# Recognition of a bacterial VOC domain-containing protein by a nanobody

Target sequence: MLDYADATDFRRQHYAFLVSESEFDAALSRIKTAGIAFYADFNRAGRGQINHLYGGRGLYFDDPDGHLLEIITRPYGPTPERWTETPS

Starting nanobody sequence: QVKLEESGGGLVQAGGSLRLSCAASGRTDDLDIMGWFRQTPGKERELVAAIRLVDGTTHYADSVKGRFTISRDNAKSTVYLQMNSLKPEDTAVYYCAAFSLPTLRLYWGPGTQVTVSS

Folding the sequences together gives this model.
Amino acid sequence: MLDYADATDFRRQHYAFLVSESEFDAALSRIKTAGIAFYADFNRAGRGQINHLYGGRGLYFDDPDGHLLEIITRPYGPTPERWTETPS
Amino acid sequence: QVKLEESGGGLVQAGGSLRLSCAASGRTDDLDIMGWFRQTPGKERELVAAIRLVDGTTHYADSVKGRFTISRDNAKSTVYLQMNSLKPEDTAVYYCAAFSLPTLRLYWGPGTQVTVSS
């Protein structure tokens, strides 16, 4: 068996997609209806919660191939100050 | 199911141009974002350019801004990457990718080699 994956990254790639606010709402509704687990952060903390990093909304979920997918409503900034406020 | 097929790769001298195409087939009306990644041996795939299919909003990696242009033809379910002022550092396998919000799936093409000689 090839062992190259054990030396890489997260074993699975992480991909983020910039979507509109309405697209985020529709995707979140589909995630909930489909029973897909979603998380507020990269380390899968905050199950069932979204985040407000970079002044927008974001969430993470796993795809069937084991990749970590993320949808966000605002792009990553060049000097992001971590959002410390509690999500609504 | 969505199938992506790249074309237009090849060998070109530094300073030259190539145009990549990615045709999507299958359930293409579900696609929301399409784009291009590239990969060199021993490195992770990196984003090159992406385009939102509904409104044409684009994003580029800093390393290609001003040299590459992504565009779309929604009637043909095809995206293009116009690559100008190519450098040897642009040598890579270029992968088309598409993301569907309705299915929450990321689809990949098989990749096309771009080689820029000095």
């Amino acid at each position: 068996m090839l062992d190259y994956a054990d030396a890489t990254d997260f074993r699975r790639q992480h991909y983020a997609f910039l979507v509109s606010e309405s697209e985020f709402d529709a995707a979140l509704s589909r995630i909930k209806t489909a029973g897909i687990a979603f998380y507020a952060d990269f380390n899968r903390a905050g199950r069932g919660q979204i985040n407000h990093l970079y002044g927008g909304r974001g969430l993470y979920f796993d795809d069937p191939d084991g990749h970590l997918l993320e949808i966000i409503t605002r792009p990553y900034g060049p000097t992001p100050e971590r959002w410390t406020e509690t999500p609504s | 199911q969505v199938k992506l097929e790249e074309s237009g790769g090849g060998l070109v001298q530094a300073g030259g141009s190539l145009r990549l195409s990615c045709a999507a087939s299958g359930r293409t009306d579900d696609l929301d974002i399409m784009g291009w990644f590239r990969q060199t041996p021993g490195k992770e795939r990196e984003l090159v350019a992406a385009i939102r299919l509904v409104d044409g909003t684009t994003h580029y990696a800093d390393s290609v801004k001003g040299r590459f242009t992504i565009s779309r033809d929604n009637a043909k379910s095809t995206v293009y990457l116009q690559m100008n002022s190519l450098k040897p550092e642009d040598t890579a396998v270029y992968y088309c990718a598409a993301f569907s919000l309705p299915t929450l799936r990321l689809y990949w093409g098989p990749g096309t080699q771009v080689t820029v000689s000095s």

The target is a bacterial VOC domain-containing protein, or possibly one domain of it. Its strands present a largely nonpolar surface of Tyr15, Phe17, Phe61, Leu69 and Ile71, bordered by helical residues Glu23, Arg30 and Ile31 and a loop carrying Pro64. Numbering is sequential along each chain and follows no antibody convention.

The starting binder meets this site mainly through CDR3, its third complementarity-determining loop. Its Phe99 rests on target Phe17 and Ile71, its Leu101 on Val19 and Glu23, its Leu104 on Ile31 and Phe61, its Arg105 on Pro64, and its Leu106 on Tyr15 and Phe17. Binder Ile33 also touches Phe17, framework residues Phe37 and Trp108 cover Tyr15, and binder Asp32 and Arg52 face Glu23.

All structures and outcomes here come from prediction, and none has been measured. Each variant is made from the working design, the best so far, and its mutations are carried forward only if predicted binding improves.

## Aspartate 32 to asparagine, arginine 52 to histidine

Modeled together, these mutations appear to leave binding about the same. Asn32 in CDR1 replaces a like-charge encounter with a hydrogen bond to target Glu23. In CDR2, however, the salt bridge from Arg52 to Glu23 gives way to a hydrogen bond from His52 to the backbone of target Leu18. Gain and loss may cancel, and the starting design stays.

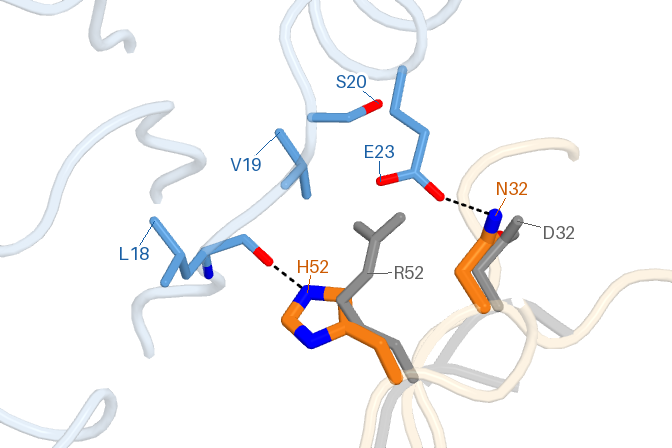
Arginine 52 to histidine and aspartate 32 to asparagine near target Leu18 and Glu23, with old side chains gray, new ones orange and target residues blue. Only one of the repeated predictions is pictured each time, with dashes for its possible hydrogen bonds; some don't hold up in repeat predictions, and the text doesn't count them.

## Aspartate 29 to phenylalanine, isoleucine 33 to threonine, phenylalanine 99 to leucine

These mutations are predicted to render the binder less potent. Binder residue 33 leaves target Phe17 for Trp83, residue 99 keeps Phe17 but loses Ile71, and residue 29 makes no lasting contact either way. The pose shifts and adds contacts, including a salt bridge from binder Arg105 to target Asp65, but these apparently cannot repay the lost nonpolar packing.

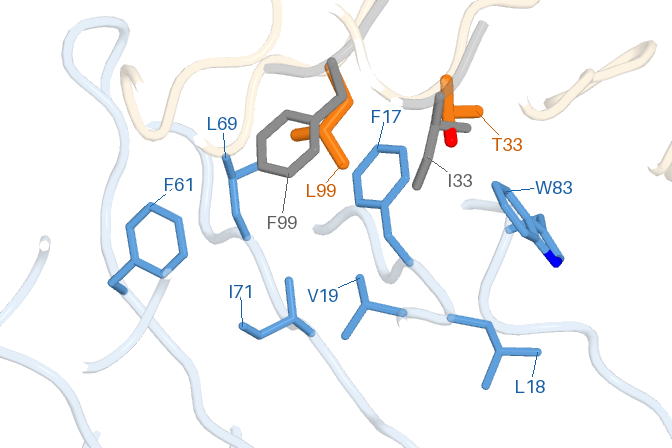
Phenylalanine 99 to leucine and isoleucine 33 to threonine, with target Phe17, Ile71 and Trp83.

## Phenylalanine 99 to alanine, leucine 104 to tyrosine

The computed call on this pair is strongly unfavorable, and the variant cannot be placed reliably on the target. Alanine removes the ring that covers target Phe17 and Ile71, while tyrosine may be too bulky for the space beside Ile31 and Phe61.

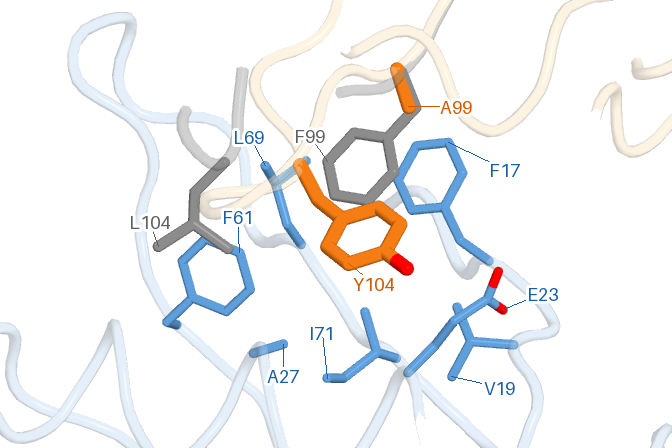
Leucine 104 to tyrosine and phenylalanine 99 to alanine, laid onto the earlier pose beside target Phe17, Phe61 and Ile71.

## Histidine 59 to tryptophan, leucine 106 to phenylalanine

The model estimates that these mutations greatly diminish binding, and it finds no dependable pose. Binder His59 has no steady contact to lose, whereas Leu106 lies against target Tyr15 and Phe17. Another ring might crowd those aromatics, although the tryptophan cannot be excluded as a cause.

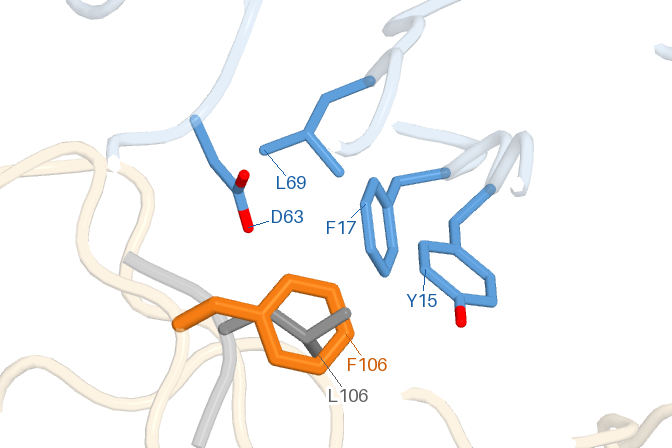
Leucine 106 to phenylalanine, with target Tyr15, Phe17 and Leu69.

## Phenylalanine 99 to isoleucine, arginine 105 to tyrosine

Once these mutations are made, the binder is expected to grip far more loosely than the working design. Its placement is uncertain. Isoleucine may cover target Phe17 and Ile71 poorly, and tyrosine removes a positive charge beside target Pro64, whose neighbors are acidic.

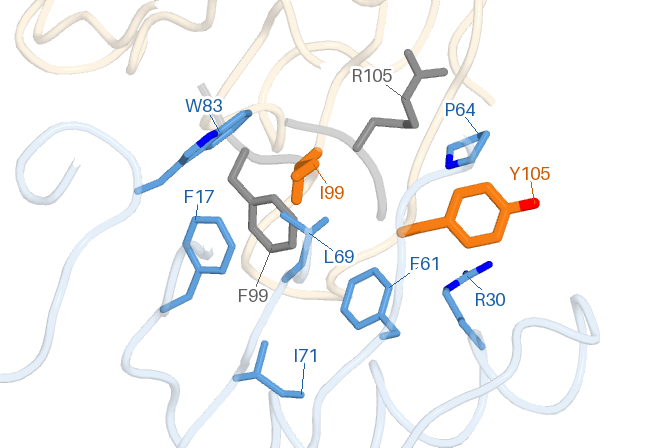
Phenylalanine 99 to isoleucine and arginine 105 to tyrosine, with target Phe17, Pro64 and Ile71.

## Leucine 101 to arginine, leucine 106 to isoleucine

Placed in the working design, this pair seems highly unfavorable to predicted binding, and no convincing complex emerges. Arginine could in principle pair with target Glu23, but it brings charge to a nonpolar contact with Val19. Isoleucine alters the shape presented to target Tyr15 and Phe17.

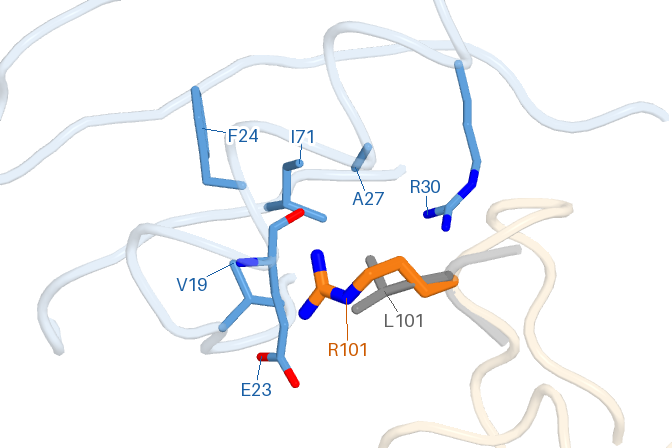
Leucine 101 to arginine, laid onto the earlier pose beside target Val19, Glu23 and Arg30.

## Isoleucine 33 to phenylalanine, arginine 52 to valine, leucine 104 to valine

As modeled, this combination appears to impair binding severely, leaving the pose unresolved. It enlarges the side chain facing target Phe17, removes the salt bridge to Glu23 and shortens the reach toward Ile31 and Phe61. Any of these could contribute.

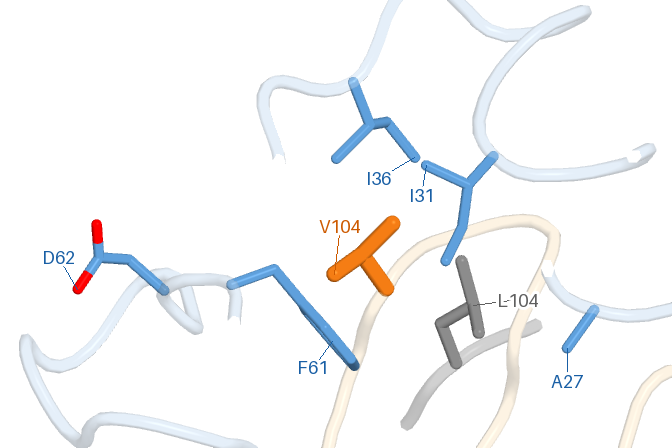
Leucine 104 to valine, with target Ile31, Ile36 and Phe61.

## Aspartate 29 to serine, phenylalanine 99 to leucine, proline 102 to glutamate

These mutations render the binder more potent in the prediction, and the variant becomes the working design. Where binder Pro102 only grazes target Arg30, Glu102 lies along it and forms a salt bridge. Leu99 keeps target Phe17 but gives up Ile71, and Ser29 has no steady partner. The pose shifts, adding backbone hydrogen bonds from binder Leu101 to target Arg30 and from Leu106 to target Asp63, plus a salt bridge from Arg105 to target Asp65.

Leu99 and that last bridge also occur in the earlier, weaker Thr33 variant. The new charge pair at Arg30 is therefore a plausible contributor, though no mutation is isolated.

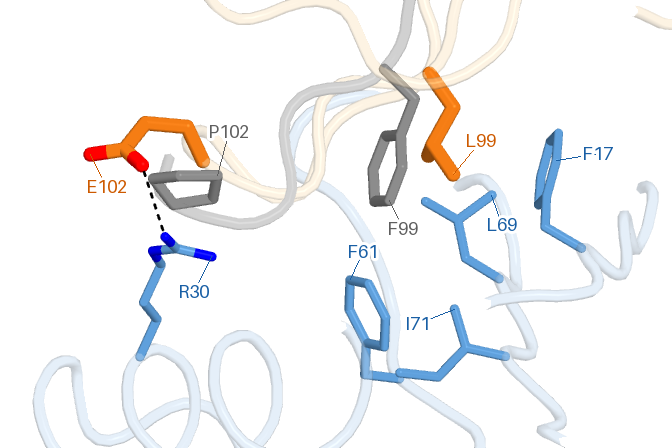
Phenylalanine 99 to leucine and proline 102 to glutamate, with target Phe17 and Arg30.

## Arginine 52 to aspartate, threonine 57 to valine, threonine 103 to proline

Evaluated for predicted binding, this set is strongly unfavorable and yields no trustworthy pose. Aspartate would confront target Glu23 with a like charge in place of a salt bridge. Neither threonine touches the target consistently, but proline could distort CDR3.

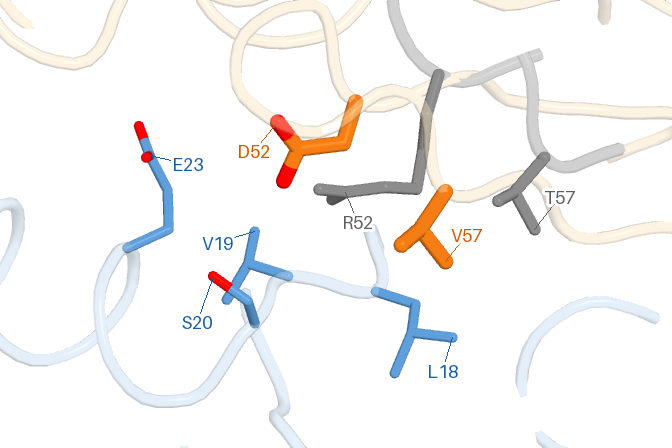
Arginine 52 to aspartate and threonine 57 to valine, with target Leu18 and Glu23.

## Leucine 101 to lysine, leucine 104 to isoleucine

By the model's estimate, these mutations sharply diminish binding, and the binder's position becomes doubtful. Lysine would put a positive charge near target Val19 and Arg30. Isoleucine branches closer to the backbone than leucine and may fit less well against target Ile31 and Phe61.

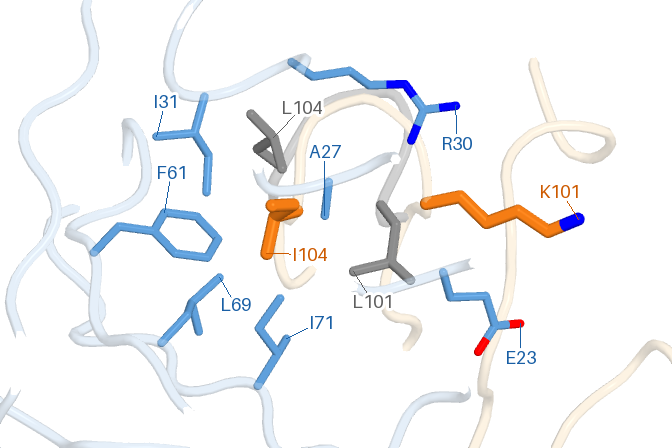
Leucine 104 to isoleucine and leucine 101 to lysine, laid onto the earlier pose beside target Glu23, Arg30, Ile31 and Phe61.

## Arginine 52 to glutamate, leucine 101 to methionine, leucine 106 to isoleucine

With these mutations, the predicted grip is far looser than that of the working design. No reliable structure shows why. Repulsion from target Glu23 is a reasonable suspect, as is disturbed packing on Val19 or around Tyr15 and Phe17.

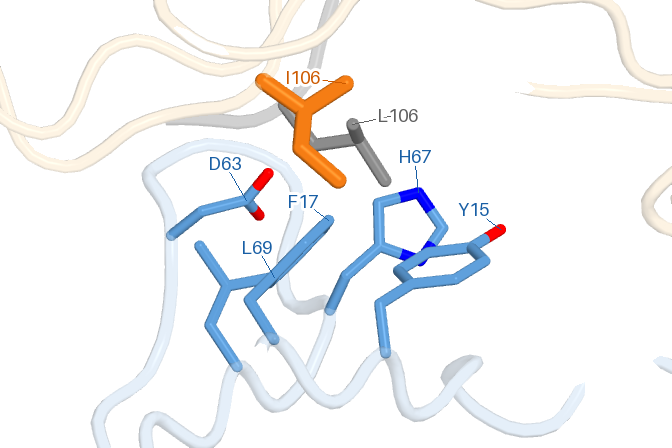
Leucine 106 to isoleucine, with target Tyr15, Phe17, His67 and Leu69.

## Aspartate 32 to asparagine, arginine 52 to histidine, in the Glu102 background

In the present working design, this pair seems favorable to computed binding, and both mutations are carried forward. Asn32 again exchanges a like-charge contact for a hydrogen bond to target Glu23. This time His52 also hydrogen-bonds to Glu23 and rests against it, replacing the arginine's salt bridge.

The same pair is neutral in the starting design. The intervening shift in pose may be what lets histidine engage the glutamate, illustrating how a mutation's value can depend on its background.

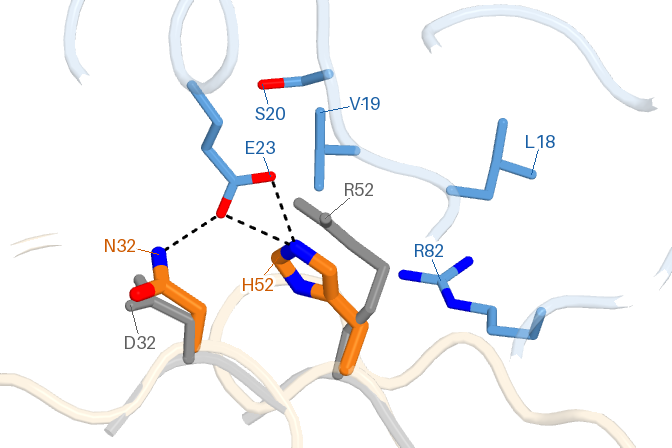
Arginine 52 to histidine and aspartate 32 to asparagine, with target Leu18, Glu23 and Arg82.

## Leucine 101 to phenylalanine, glutamate 102 to proline, leucine 104 to isoleucine

When modeled, these mutations appear to impair binding greatly, with no credible docked arrangement. Proline cannot keep the salt bridge to target Arg30, and the other two changes may upset packing along the helix at Ala27 and Ile31.

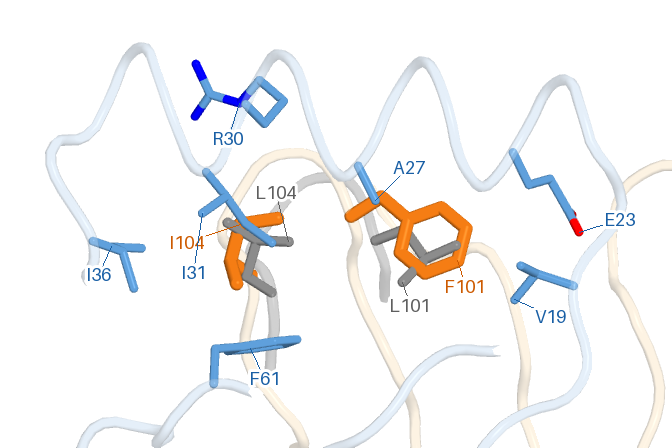
Leucine 104 to isoleucine and leucine 101 to phenylalanine, with target Val19, Ala27, Arg30 and Ile31.

## Leucine 99 to isoleucine, arginine 105 to glycine

This pair is predicted to make the binder much less potent. Ile99 still touches target Phe17, but Gly105 loses both the packing on target Pro64 and the salt bridge to Asp65. As the pose moves, hydrogen bonds from binder Leu106 to target Asp63 and from Trp108 to target His67 disappear. Arg105 may steady this edge of the interface, although Ile99 could share the blame.

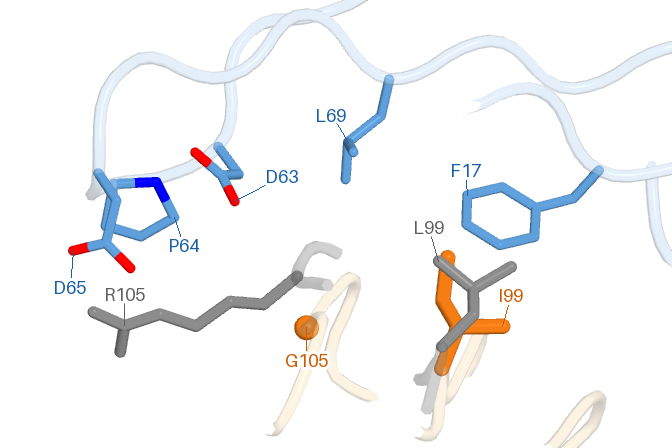
Leucine 99 to isoleucine and arginine 105 to glycine, with target Phe17, Pro64 and Asp65.

## Alanine 98 to tyrosine, leucine 106 to valine

The predicted effect on binding is strongly unfavorable, and the geometry of the complex is left in doubt. Valine may be too short to span target Tyr15, Phe17 and Leu69. Binder Ala98 has no regular target contact, but a large ring there could displace CDR3.

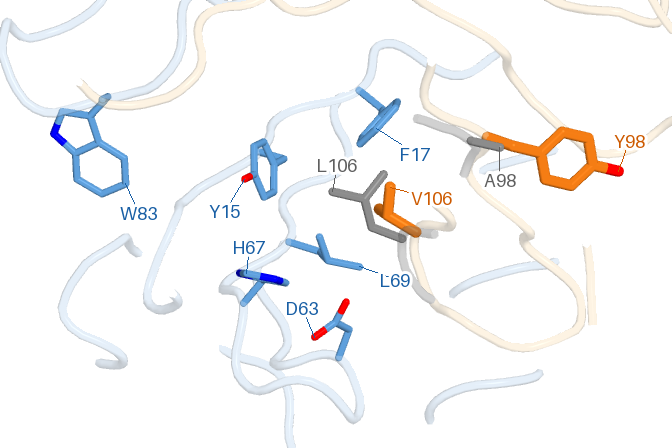
Leucine 106 to valine and alanine 98 to tyrosine, with target Tyr15, Phe17 and Leu69.

## Asparagine 32 to aspartate, histidine 52 to glutamate, aspartate 55 to serine

The model estimates a large loss of binding from these mutations. In a shifted pose, binder Asp32 again sets a negative charge near target Glu23, and Glu52 leaves that residue, merely brushing target Leu18. Binder position 55 remains without a steady contact. The likely cost is replacing hydrogen-bond donors with acids beside a carboxylate.

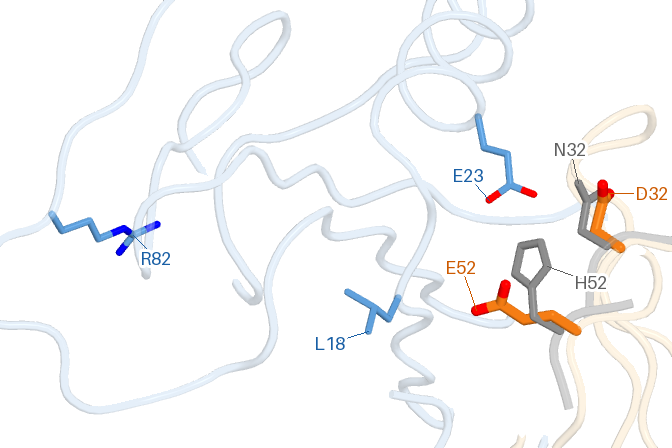
Histidine 52 to glutamate and asparagine 32 to aspartate, with target Leu18, Glu23 and Arg82.

## Glycine 35 to arginine, leucine 104 to methionine

After these mutations, the binder is expected to hold the target more loosely. Unlike glycine, Arg35 reaches target Phe17 and hydrogen-bonds to the backbone of Ala16. Met104 keeps target Ile31 and Phe61 while trading Arg30 for Ala27 and Ile36. The pose shifts and binder Trp108 loses its hydrogen bond to target His67, so the new contacts may come at the expense of the overall fit.

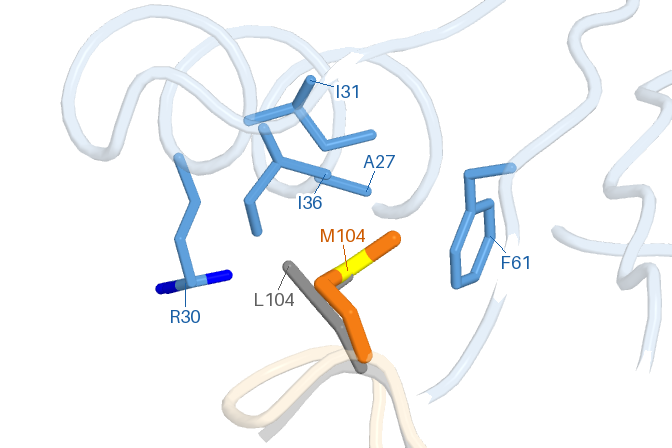
Leucine 104 to methionine, with target Ala27, Arg30, Ile31, Ile36 and Phe61.

## Leucine 99 to isoleucine, leucine 106 to phenylalanine

Introduced into the working design, this pair seems very unfavorable to modeled binding. Yet Ile99 retains target Phe17, and Phe106 keeps all the leucine's partners while adding target His67. The contacts do not explain the loss.

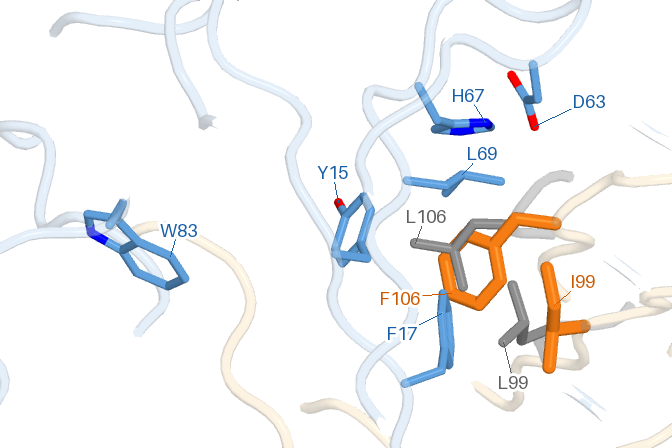
Leucine 106 to phenylalanine and leucine 99 to isoleucine, with target Tyr15, Phe17, His67 and Leu69.

## Glutamate 102 to aspartate, leucine 106 to histidine

Modeled as a pair, these mutations appear to weaken binding severely, and no pose can be trusted. The shorter acid may struggle to reach target Arg30, while histidine brings polarity into the patch formed by target Tyr15, Phe17 and Leu69.

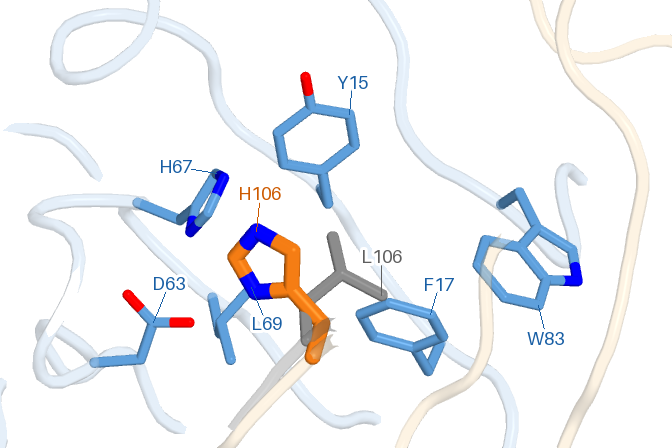
Leucine 106 to histidine, laid onto the earlier pose beside target Tyr15, Phe17 and Leu69.

## The resulting design

The best design carries aspartate 29 to serine, aspartate 32 to asparagine, arginine 52 to histidine, phenylalanine 99 to leucine and proline 102 to glutamate. It is predicted to bind far better than the starting nanobody, and its interface is modeled with confidence.

Its sequence: QVKLEESGGGLVQAGGSLRLSCAASGRTSDLNIMGWFRQTPGKERELVAAIHLVDGTTHYADSVKGRFTISRDNAKSTVYLQMNSLKPEDTAVYYCAALSLETLRLYWGPGTQVTVSS

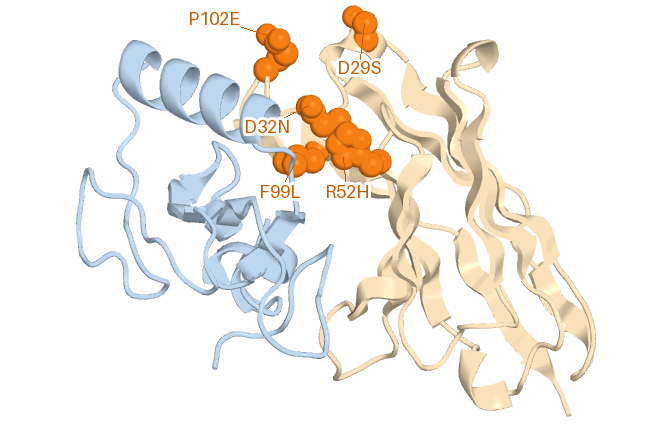
The whole final complex, with the target pale blue, the binder pale orange and side chains that differ from the start as orange spheres.

## What this target wants from a binder

The predictions favor a leucine-rich CDR3 at the center: Leu99 on target Phe17, Leu101 on Val19 and Ala27, Leu104 on Ile31 and Phe61, and Leu106 across Tyr15, Phe17 and Leu69. Binder Ile33, Phe37 and Trp108 complete the cover over target Phe17 and Tyr15. Around this core, they favor a partner for each of three target charges: glutamate at binder position 102 for Arg30, arginine at 105 for Asp65, and the hydrogen-bond donors asparagine and histidine at 32 and 52 for Glu23.

They disfavor acids facing target Glu23, the removal of binder Arg105, and isoleucine or alanine at 99. Every variant that replaces binder Leu101, Leu104 or Leu106 also fares worse, even with a similar nonpolar residue. Because the mutations always come in groups, these single-position preferences remain inferences, but together they favor preserving the shape of the nonpolar core and matching the charges at its rim.